# Reading a nanobody interface on an MntA-family antitoxin, one trial at a time

The target is the type VII toxin-antitoxin system MntA family adenylyltransferase antitoxin from Sellimonas, or possibly one domain of it.

Target sequence: MCYTIDEIREKIEDTAQKYQIQQIILFGSYAKGTATEESDIDFVVHYGENCRGLKCIEFQLGLEDVLGKEVDVVNIKQVPHYLTRDILKEGLILYDVDRTRDEIDRRNHQVLQRYTEVTRAV

Starting nanobody, numbered sequentially from its first residue: QVQLVESGGGLVQAGGSLRLSCAASGSLLGLRLIGWYRQAPGKQRDFLAVIWDDGSIEYADSVKGRFTISRDNAKNTAYLQMNSLKVEDTAVYYCAAQPLGISERLYWGQGTQVTVSS

Predicted structure:
């Protein structure tokens, strides 16, 4: 089963709130529209101050439970700073405590248009 | 990228002991954590114990005092010593590990069956 981006966003929201997550960014094949039923779902996550240690593992397992699929989580704080801008620029924001839904939707629309244009050019 | 192989499972009488081993391979950077979970049929996978790269250890309340996790860095192996086993401990026991690096993906072993008879 391949979820749409909106389905992923809806399914993860309660888990993100439960663990007080700051931001979740969808990356990889699901963000690019190339996922298959065998694809993992790739996230870049900005954990809050209250999600550390075992709670981060519980969060990951919680995502897998609600999605029924394996997930790969990258902690944005472990990414070298020179790559962070590209990750934030290229990913689709699914959850963000500091942005309105309108801001998120507008930015995601621009990223999705870029992927569509790259696919047509190939 | 990390491969995990559990061993040491089997049949044991209630009150007995078993020692599980988890050998990890395939990671050049080492492990951020290695731990143990178990799953009985029809139930969720339960956390048991974890040892972090800084040596800190955490246990589930249900096994404190009976189970002990340890590691041998030279062999890249973790152990779970299980004492005072109960029938309720019957499950498939899974090793889990997270390599050092930017990905926090957990890798799982295939599991080893532990059966505790009365």

Structures and outcomes alike are computed from modelled interfaces; none of this is measured at the bench.

## Trial 1: Ile102→Val

We begin in CDR3 with Ile102→Val. Predicted affinity stays about the same, so the starting design remains the parent. Ile102 sits at the edge of the contact, lightly touching the target's Val73, Val74, Asn75, Gln78, Val79 and Pro80. Val102 still grazes the first four. Both side chains are nonpolar and differ little in size, which probably explains the small effect.

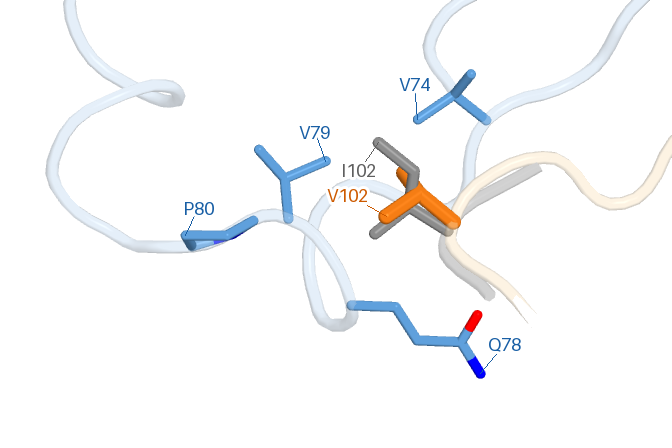
Ile102→Val beside the target's Val74, Gln78, Val79 and Pro80, with the old side chain in gray, the new one in orange and target residues in blue. Each close-up shows one of several predicted models, with close polar atoms joined by dashes; the text follows the consensus of the predictions, so the two can differ.

## Trial 2: Glu104→Tyr + Leu106→Phe

Two CDR3 substitutions come together here, and the calculation disfavors the pair. In the parent, Glu104 hydrogen-bonds to the target's Tyr47 and Asn75, while its backbone bonds to Gln60 and Val73. Tyr104 keeps the backbone bonds, gives up Tyr47, and reaches Val73, Asn75 and Gln78. Phe106 rests against Ile57, Gln60 and Leu61, where Leu106 made only light contact. On paper that is more contact, so the contacts don't explain the loss. The parent stands.

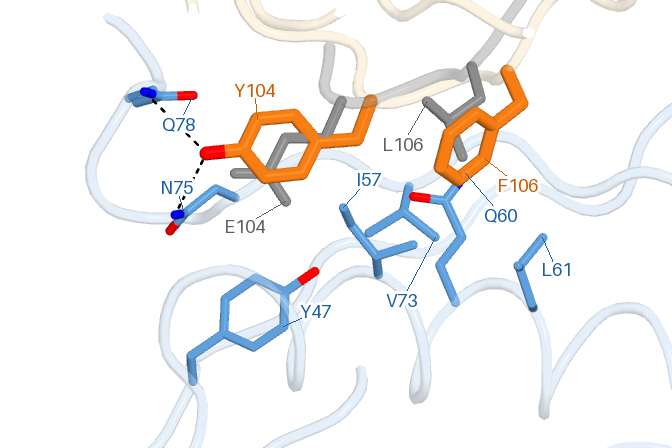
Glu104→Tyr and Leu106→Phe with the target's Tyr47, Ile57, Gln60, Leu61, Val73, Asn75 and Gln78.

## Trial 3: Glu104→Tyr + Arg105→Val

Now Tyr104 is paired with a change next door, Arg105→Val. This version is far less likely to bind, by the model, and the parent is kept. Arg105, in CDR3, forms salt bridges with the target's Asp40 and Glu70 and lies against Asp72. Valine has no charge to answer those acids, a plausible part of the problem. The model can't place the variant reliably, though, so there are no new contacts to read, and the two substitutions can't be separated.

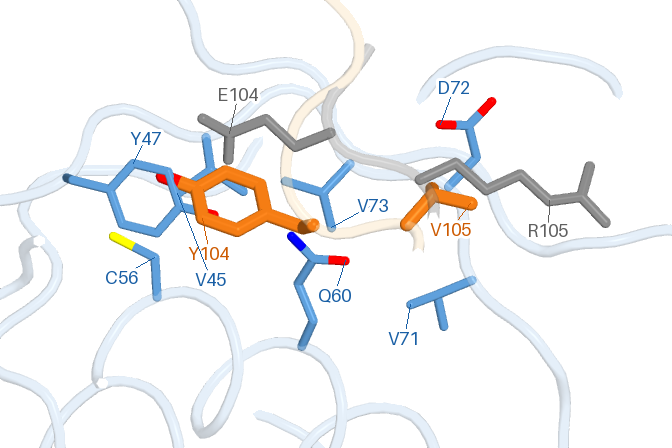
Glu104→Tyr and Arg105→Val, the variant laid onto the earlier design's pose, with the target's Val45, Tyr47, Cys56, Gln60, Val71, Asp72 and Val73.

## Trial 4: Val50→Ile + Leu106→Pro

Next, one substitution in CDR2 and one in CDR3. Predicted affinity decreases sharply, and the parent is unchanged. Val50 presses on the target's Leu54, and Leu106 lightly touches Ile57 and Gln60. Isoleucine is only a little larger than valine, while proline is a bigger departure from leucine. Even so, without a dependable modelled position for the variant, we can't say which one does the damage.

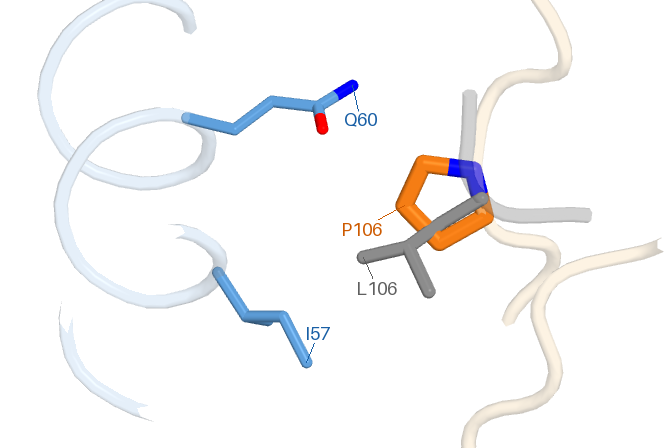
Leu106→Pro near the target's Ile57 and Gln60.

## Trial 5: Trp52→Leu + Gln98→His

Trp52 is in CDR2, Gln98 in CDR3, and changing both is strongly disfavored by the calculation. The parent's Trp52 covers the target's Gly53 and Leu54; Gln98 makes slight contact with Gln60. Leucine stays nonpolar but is smaller than tryptophan and not aromatic, so lost coverage may contribute. That remains a guess, since the variant has no trustworthy placement. We go on with the same parent.

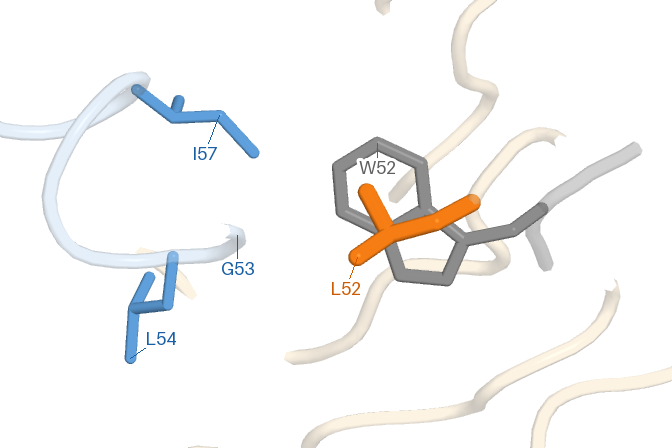
Trp52→Leu with the target's Gly53, Leu54 and Ile57.

## Trial 6: Leu106→Phe

Here is Phe106 alone, with Glu104 left in place. By the model it is much less likely to bind, so it isn't adopted. Recall that Leu106 only brushes the target's Ile57 and Gln60. A larger aromatic ring could in principle cover more, but the model finds no reliable arrangement to show it doing so. The contacts leave the result unexplained. What we do learn is that Phe106 is no improvement by itself in this parent.

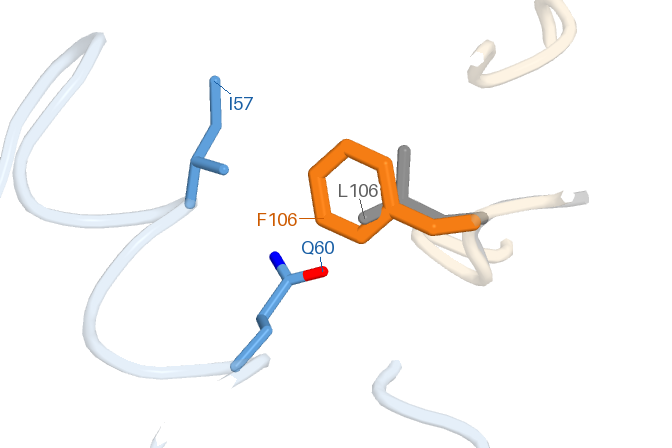
Leu106→Phe near the target's Ile57 and Gln60.

## Trial 7: Val50→Pro + Glu104→Tyr + Leu106→Phe

The pair from trial 2 returns, joined by Val50→Pro in CDR2. This triple is favored by the calculation, and all three substitutions carry forward into a new parent.

Pro50 touches the target's Leu54 and Ile57, where Val50 met only Leu54. Tyr104 contacts Tyr47, Val73, Asn75 and Gln78, with hydrogen bonds to the last two, and its backbone bonds to Gln60 and Val73 persist. Phe106 covers Ile57 and Gln60. Elsewhere, the framework's Arg45 now forms salt bridges with Glu64 and Asp65, although Trp52 loses Leu54.

Trial 2 differs only by lacking Pro50, so in this company proline turns a predicted loss into a gain. Its wider nonpolar contact may be part of why.

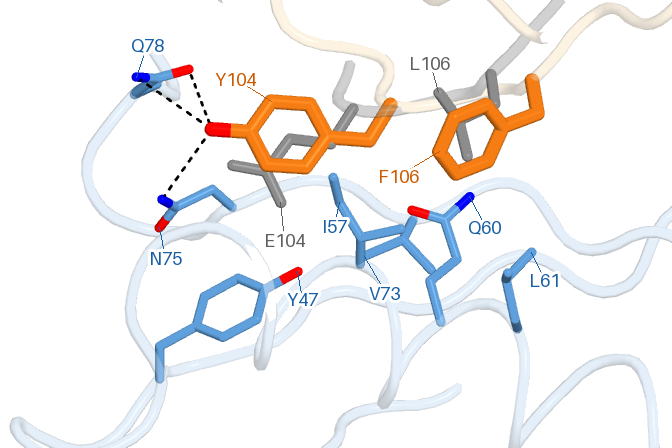
Glu104→Tyr and Leu106→Phe with the target's Tyr47, Ile57, Gln60, Leu61, Val73, Asn75 and Gln78.

## Trial 8: Tyr59→Met + Arg105→Tyr

We take one residue from CDR2 and one from CDR3. Predicted affinity decreases, and the parent from trial 7 stays. Tyr59 sits at the margin, just touching the target's Leu54; Met59 has no steady contact. Arg105 bridges to Asp40 and Glu70, whereas Tyr105 manages only a hydrogen bond to Glu70. Losing a positive charge between two acids is the likelier cost, but the trial doesn't isolate it.

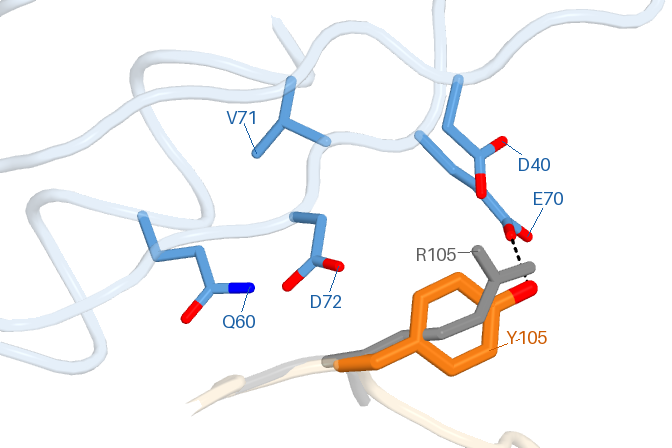
Arg105→Tyr with the target's Asp40, Gln60, Glu70, Val71 and Asp72.

## Trial 9: Leu33→Phe

This is a single substitution in CDR1, and the model considers it less likely to bind. Leu33 rests on the target's Ile57, and so does Phe33. Both are nonpolar, and the listed contact is the same, so nothing in the contacts accounts for the drop. The parent keeps Leu33.

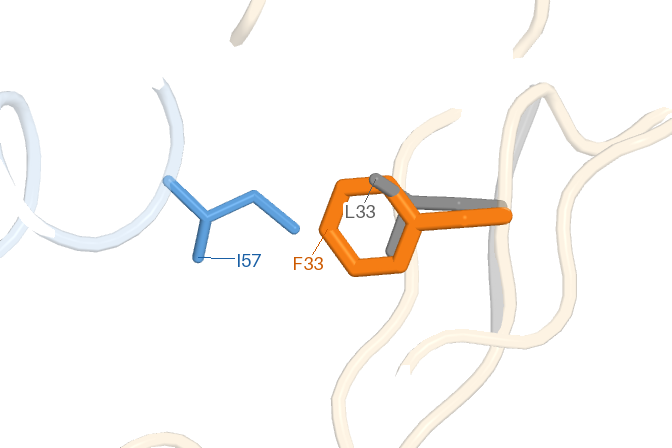
Leu33→Phe beside the target's Ile57.

## Trial 10: Pro50→Tyr + Tyr104→Leu

Both positions changed in trial 7 are altered again, and the outcome is a large predicted loss. Tyr50 still meets the target's Leu54 and Ile57. Leu104 keeps its backbone bonds and its contact with Tyr47 and Val73, but loses Asn75 and Gln78. Leucine can't hydrogen-bond through its side chain, which probably hurts beside those polar residues. Arg45 also loses its bridge to Glu64, so the blame may be shared. The parent is retained.

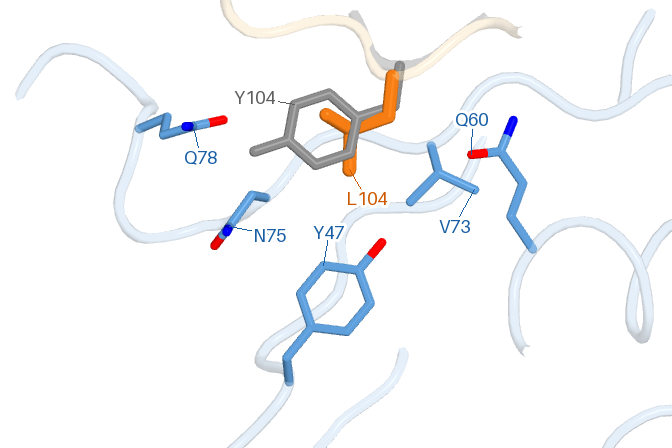
Tyr104→Leu with the target's Tyr47, Gln60, Val73, Asn75 and Gln78.

## Trial 11: Glu58→Leu + Tyr59→Trp + Tyr104→Pro

Two CDR2 substitutions join one in CDR3, and the calculation strongly disfavors the set. In the parent, Glu58 hydrogen-bonds to the backbone of the target's Leu54 and lies against that residue, Tyr59 is marginal, and Tyr104 is busy with both side chain and backbone. Proline is poorly suited to backbone hydrogen bonding, so Pro104 may be costly. With no reliable placement, that can't be confirmed. Nothing is carried forward.

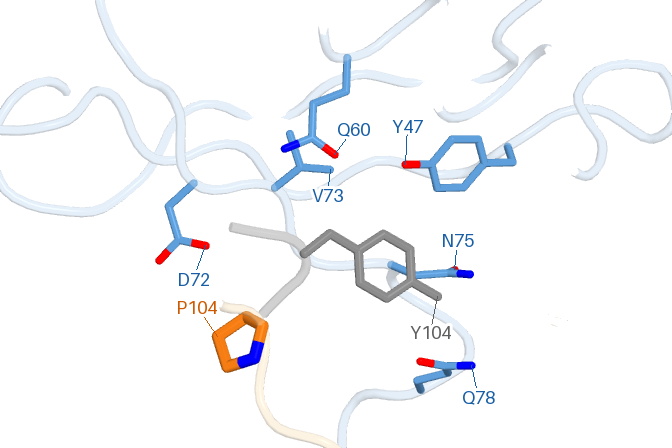
Tyr104→Pro, the variant laid onto the earlier design's pose, with the target's Tyr47, Gln60, Asp72, Val73, Asn75 and Gln78.

## Trial 12: Gln98→Asn + Tyr104→Ser

Both CDR3 side chains get smaller, and predicted affinity decreases. Gln98 hydrogen-bonds to the target's Gln60; Asn98 makes no steady contact. Ser104 still bonds to Gln60 and touches Val73, but Tyr47, Asn75, Gln78 and the backbone pairing with Val73 are gone. Serine is polar yet small, so reduced reach is a reasonable explanation. The parent holds.

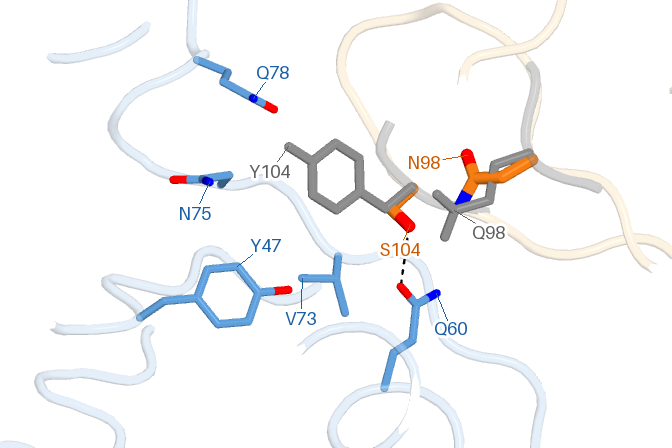
Tyr104→Ser and Gln98→Asn with the target's Tyr47, Gln60, Val73, Asn75 and Gln78.

## Trial 13: Pro99→Arg

We stay in CDR3 for a single substitution, and this one is more likely to bind, by the model. Arg99 joins the parent. Curiously, neither Pro99 nor Arg99 has steady contact with the target, and Pro50 even loses its contact with Leu54. The contacts offer no reason for the gain, so we should accept the prediction without inventing one.

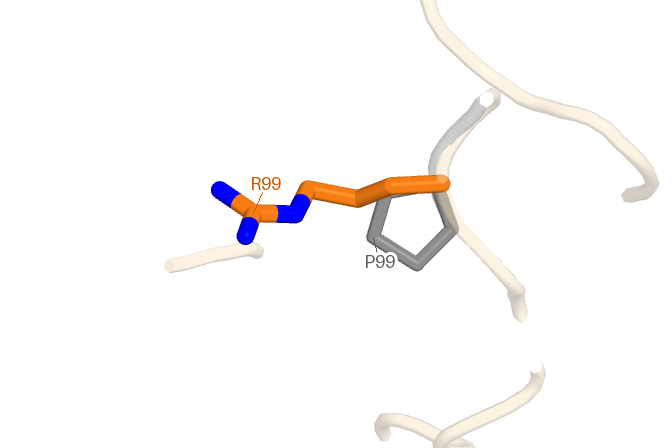
Pro99→Arg, with no target residue close enough to be drawn.

## Trial 14: Pro50→Leu + Glu58→Asp + Tyr104→Lys

Three positions change, and the calculation disfavors the combination. Leu50 merely grazes the target's Leu54, where Pro50 pressed on Ile57. Asp58 keeps its contact with Leu54 but loses the hydrogen bond to that residue's backbone. Lys104 holds on to Val73 and Gln78 and loses Tyr47 and Asn75. Arg45's bridge to Glu64 disappears too. The likely story is several weakened contacts, with no single culprit. The parent remains.

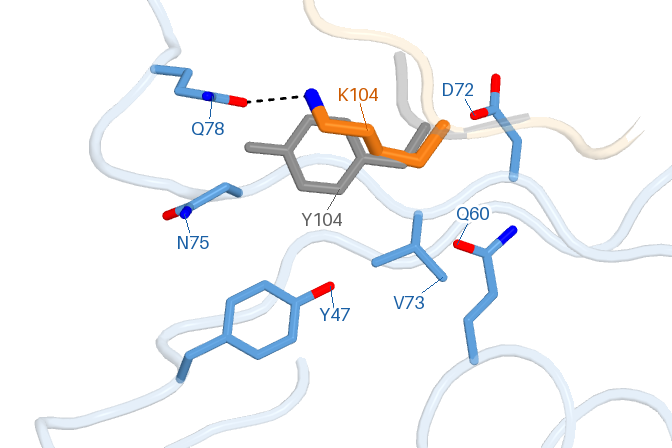
Tyr104→Lys with the target's Tyr47, Gln60, Asp72, Val73, Asn75 and Gln78.

## Trial 15: Ser103→Asp + Tyr104→Phe

Neighbours in CDR3 change together, and predicted affinity drops steeply. Ser103 hydrogen-bonds to the target's Asp72; Asp103 instead brings a second negative charge close to it, and repulsion is a likely cost. Phe104 still lies against Val73, Asn75 and Gln78 but gives up tyrosine's hydrogen bonds to the latter two. The shares can't be divided, and the parent is untouched.

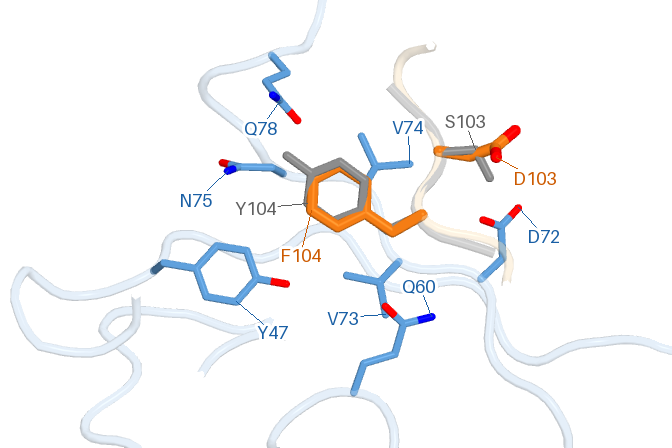
Tyr104→Phe and Ser103→Asp with the target's Tyr47, Gln60, Asp72, Val73, Val74, Asn75 and Gln78.

## Trial 16: Ile102→Val

The first substitution comes back in a changed parent. Once more, predicted affinity is about level, and Ile102 stays. Here Ile102 contacts the target's Val74 and Gln78, while Val102 keeps only Gln78. As before, a slightly smaller nonpolar side chain seems to be tolerated.

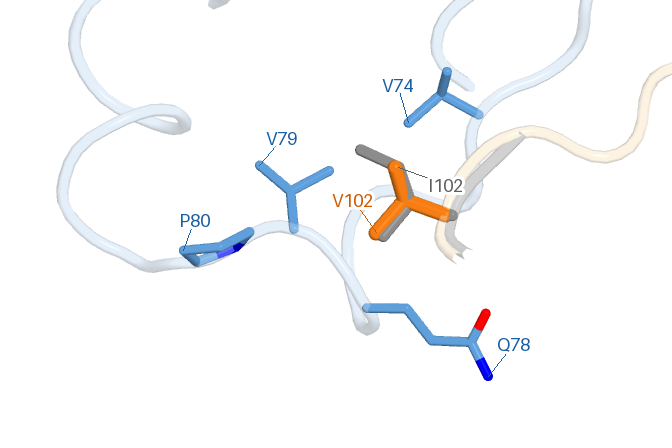
Ile102→Val with the target's Val74, Gln78, Val79 and Pro80.

## Trial 17: Trp52→Thr + Ile102→Met + Arg105→Tyr

This set spans CDR2 and CDR3, and the model rates it far less likely to bind. The parent's Trp52 covers the target's Gly53 and Ile57, Ile102 meets Val74 and Gln78, and Arg105 bridges to Asp40 and Glu70. Thr52 is small and Tyr105 lacks the positive charge, so either could plausibly hurt. The variant's position is too uncertain to tell, and the parent continues.

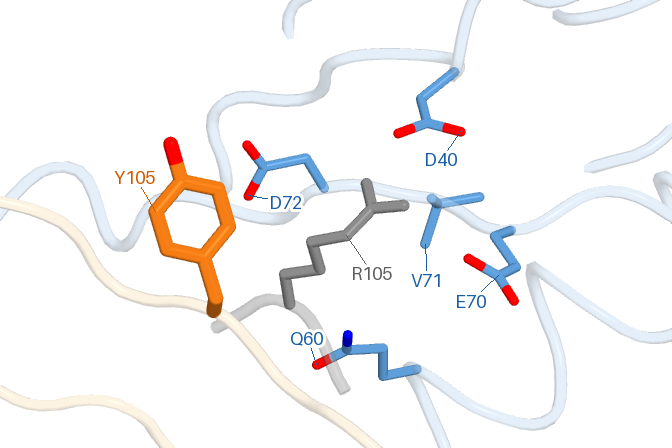
Arg105→Tyr, the variant laid onto the earlier design's pose, with the target's Asp40, Gln60, Glu70, Val71 and Asp72.

## Trial 18: Tyr59→Gly + Ile102→Leu

Two peripheral positions change, one in CDR2 and one in CDR3, and the pair is disfavored by the calculation. Gly59, like Tyr59, only skims the target's Leu54. Leu102 keeps Gln78 but loses Val74. Val102 lost that same contact at no clear cost, so it is a weak explanation, and the contacts leave the result largely open. No change to the parent.

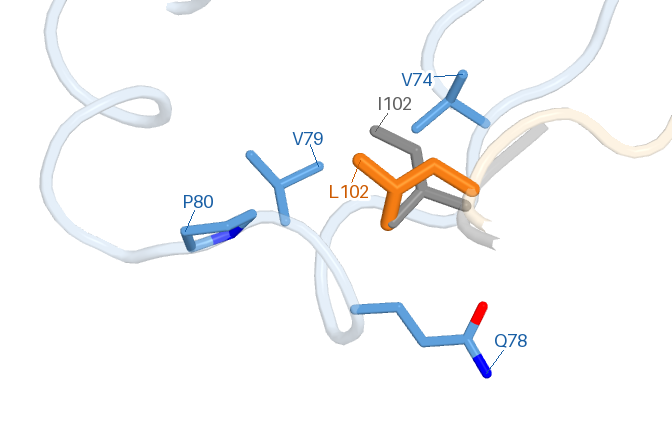
Ile102→Leu with the target's Val74, Gln78, Val79 and Pro80.

## Trial 19: Leu33→Phe + Ser103→Val

Phe33 returns from trial 9, now with Ser103→Val in CDR3. Predicted affinity increases, and both substitutions enter the parent. Phe33 again rests on the target's Ile57. Val103 trades a hydrogen bond to Asp72 for nonpolar contact with it. Around them, Pro50 regains Leu54, Glu58 touches Gly53 and Phe106 reaches Glu64, while Tyr104 eases off Gln78. These broader contacts may help. Phe33 alone did worse earlier, but in a parent without Arg99, so the credit stays undivided.

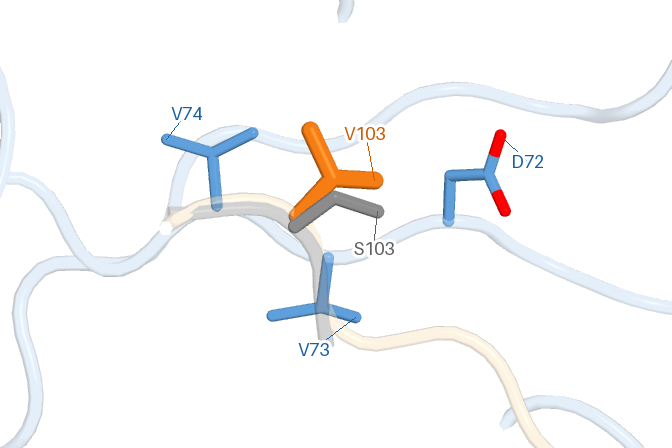
Ser103→Val with the target's Asp72, Val73 and Val74.

## The overall best design

The parent after trial 19 is the best of the series, and its predicted affinity is far higher than the starting design's. It carries Leu33→Phe, Val50→Pro, Pro99→Arg, Ser103→Val, Glu104→Tyr and Leu106→Phe.

Final sequence: QVQLVESGGGLVQAGGSLRLSCAASGSLLGLRFIGWYRQAPGKQRDFLAPIWDDGSIEYADSVKGRFTISRDNAKNTAYLQMNSLKVEDTAVYYCAAQRLGIVYRFYWGQGTQVTVSS

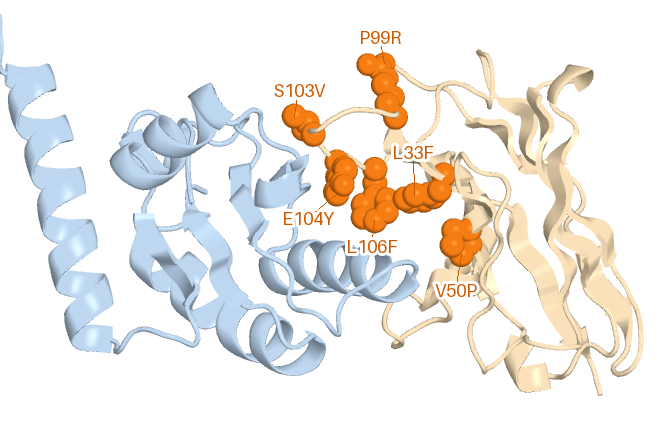
The whole final complex, with the target in pale blue, the binder in pale orange and the side chains that differ from the start as orange spheres.

## What this target wants from a binder

The predictions favor a nonpolar surface over the target's Leu54, Ile57 and Leu61. Phe33, Phe47, Pro50, Trp52 and Phe106 supply it. Proline is the best residue tried at 50, and Trp52 is worth keeping: both replacements fail badly, though always in company. Phe106 depends on its partners, losing alone and winning alongside Pro50 and Tyr104.

Around that surface lie acids, and they call for positive charge. Arg105 answers Asp40, Glu70 and Asp72, and every version without it does worse, again only in combinations. Arg45 answers Glu64 and Asp65. At 103, near Asp72, valine appears in a favored pair and aspartate in a strongly disfavored one, so added negative charge is best avoided there.

Position 104 wants a side chain both aromatic and polar. Tyrosine serves Val73, Asn75 and Gln78 while its backbone bonds to Gln60 and Val73. Leucine, proline, serine, lysine and phenylalanine all appear in losing combinations. Gln98 and Glu58 look worth keeping for their hydrogen bonds, on similarly mixed evidence.

Position 102 tolerates isoleucine or valine. Arg99 helps for reasons the contacts don't reveal, a reminder that these lessons are predictions awaiting an experiment.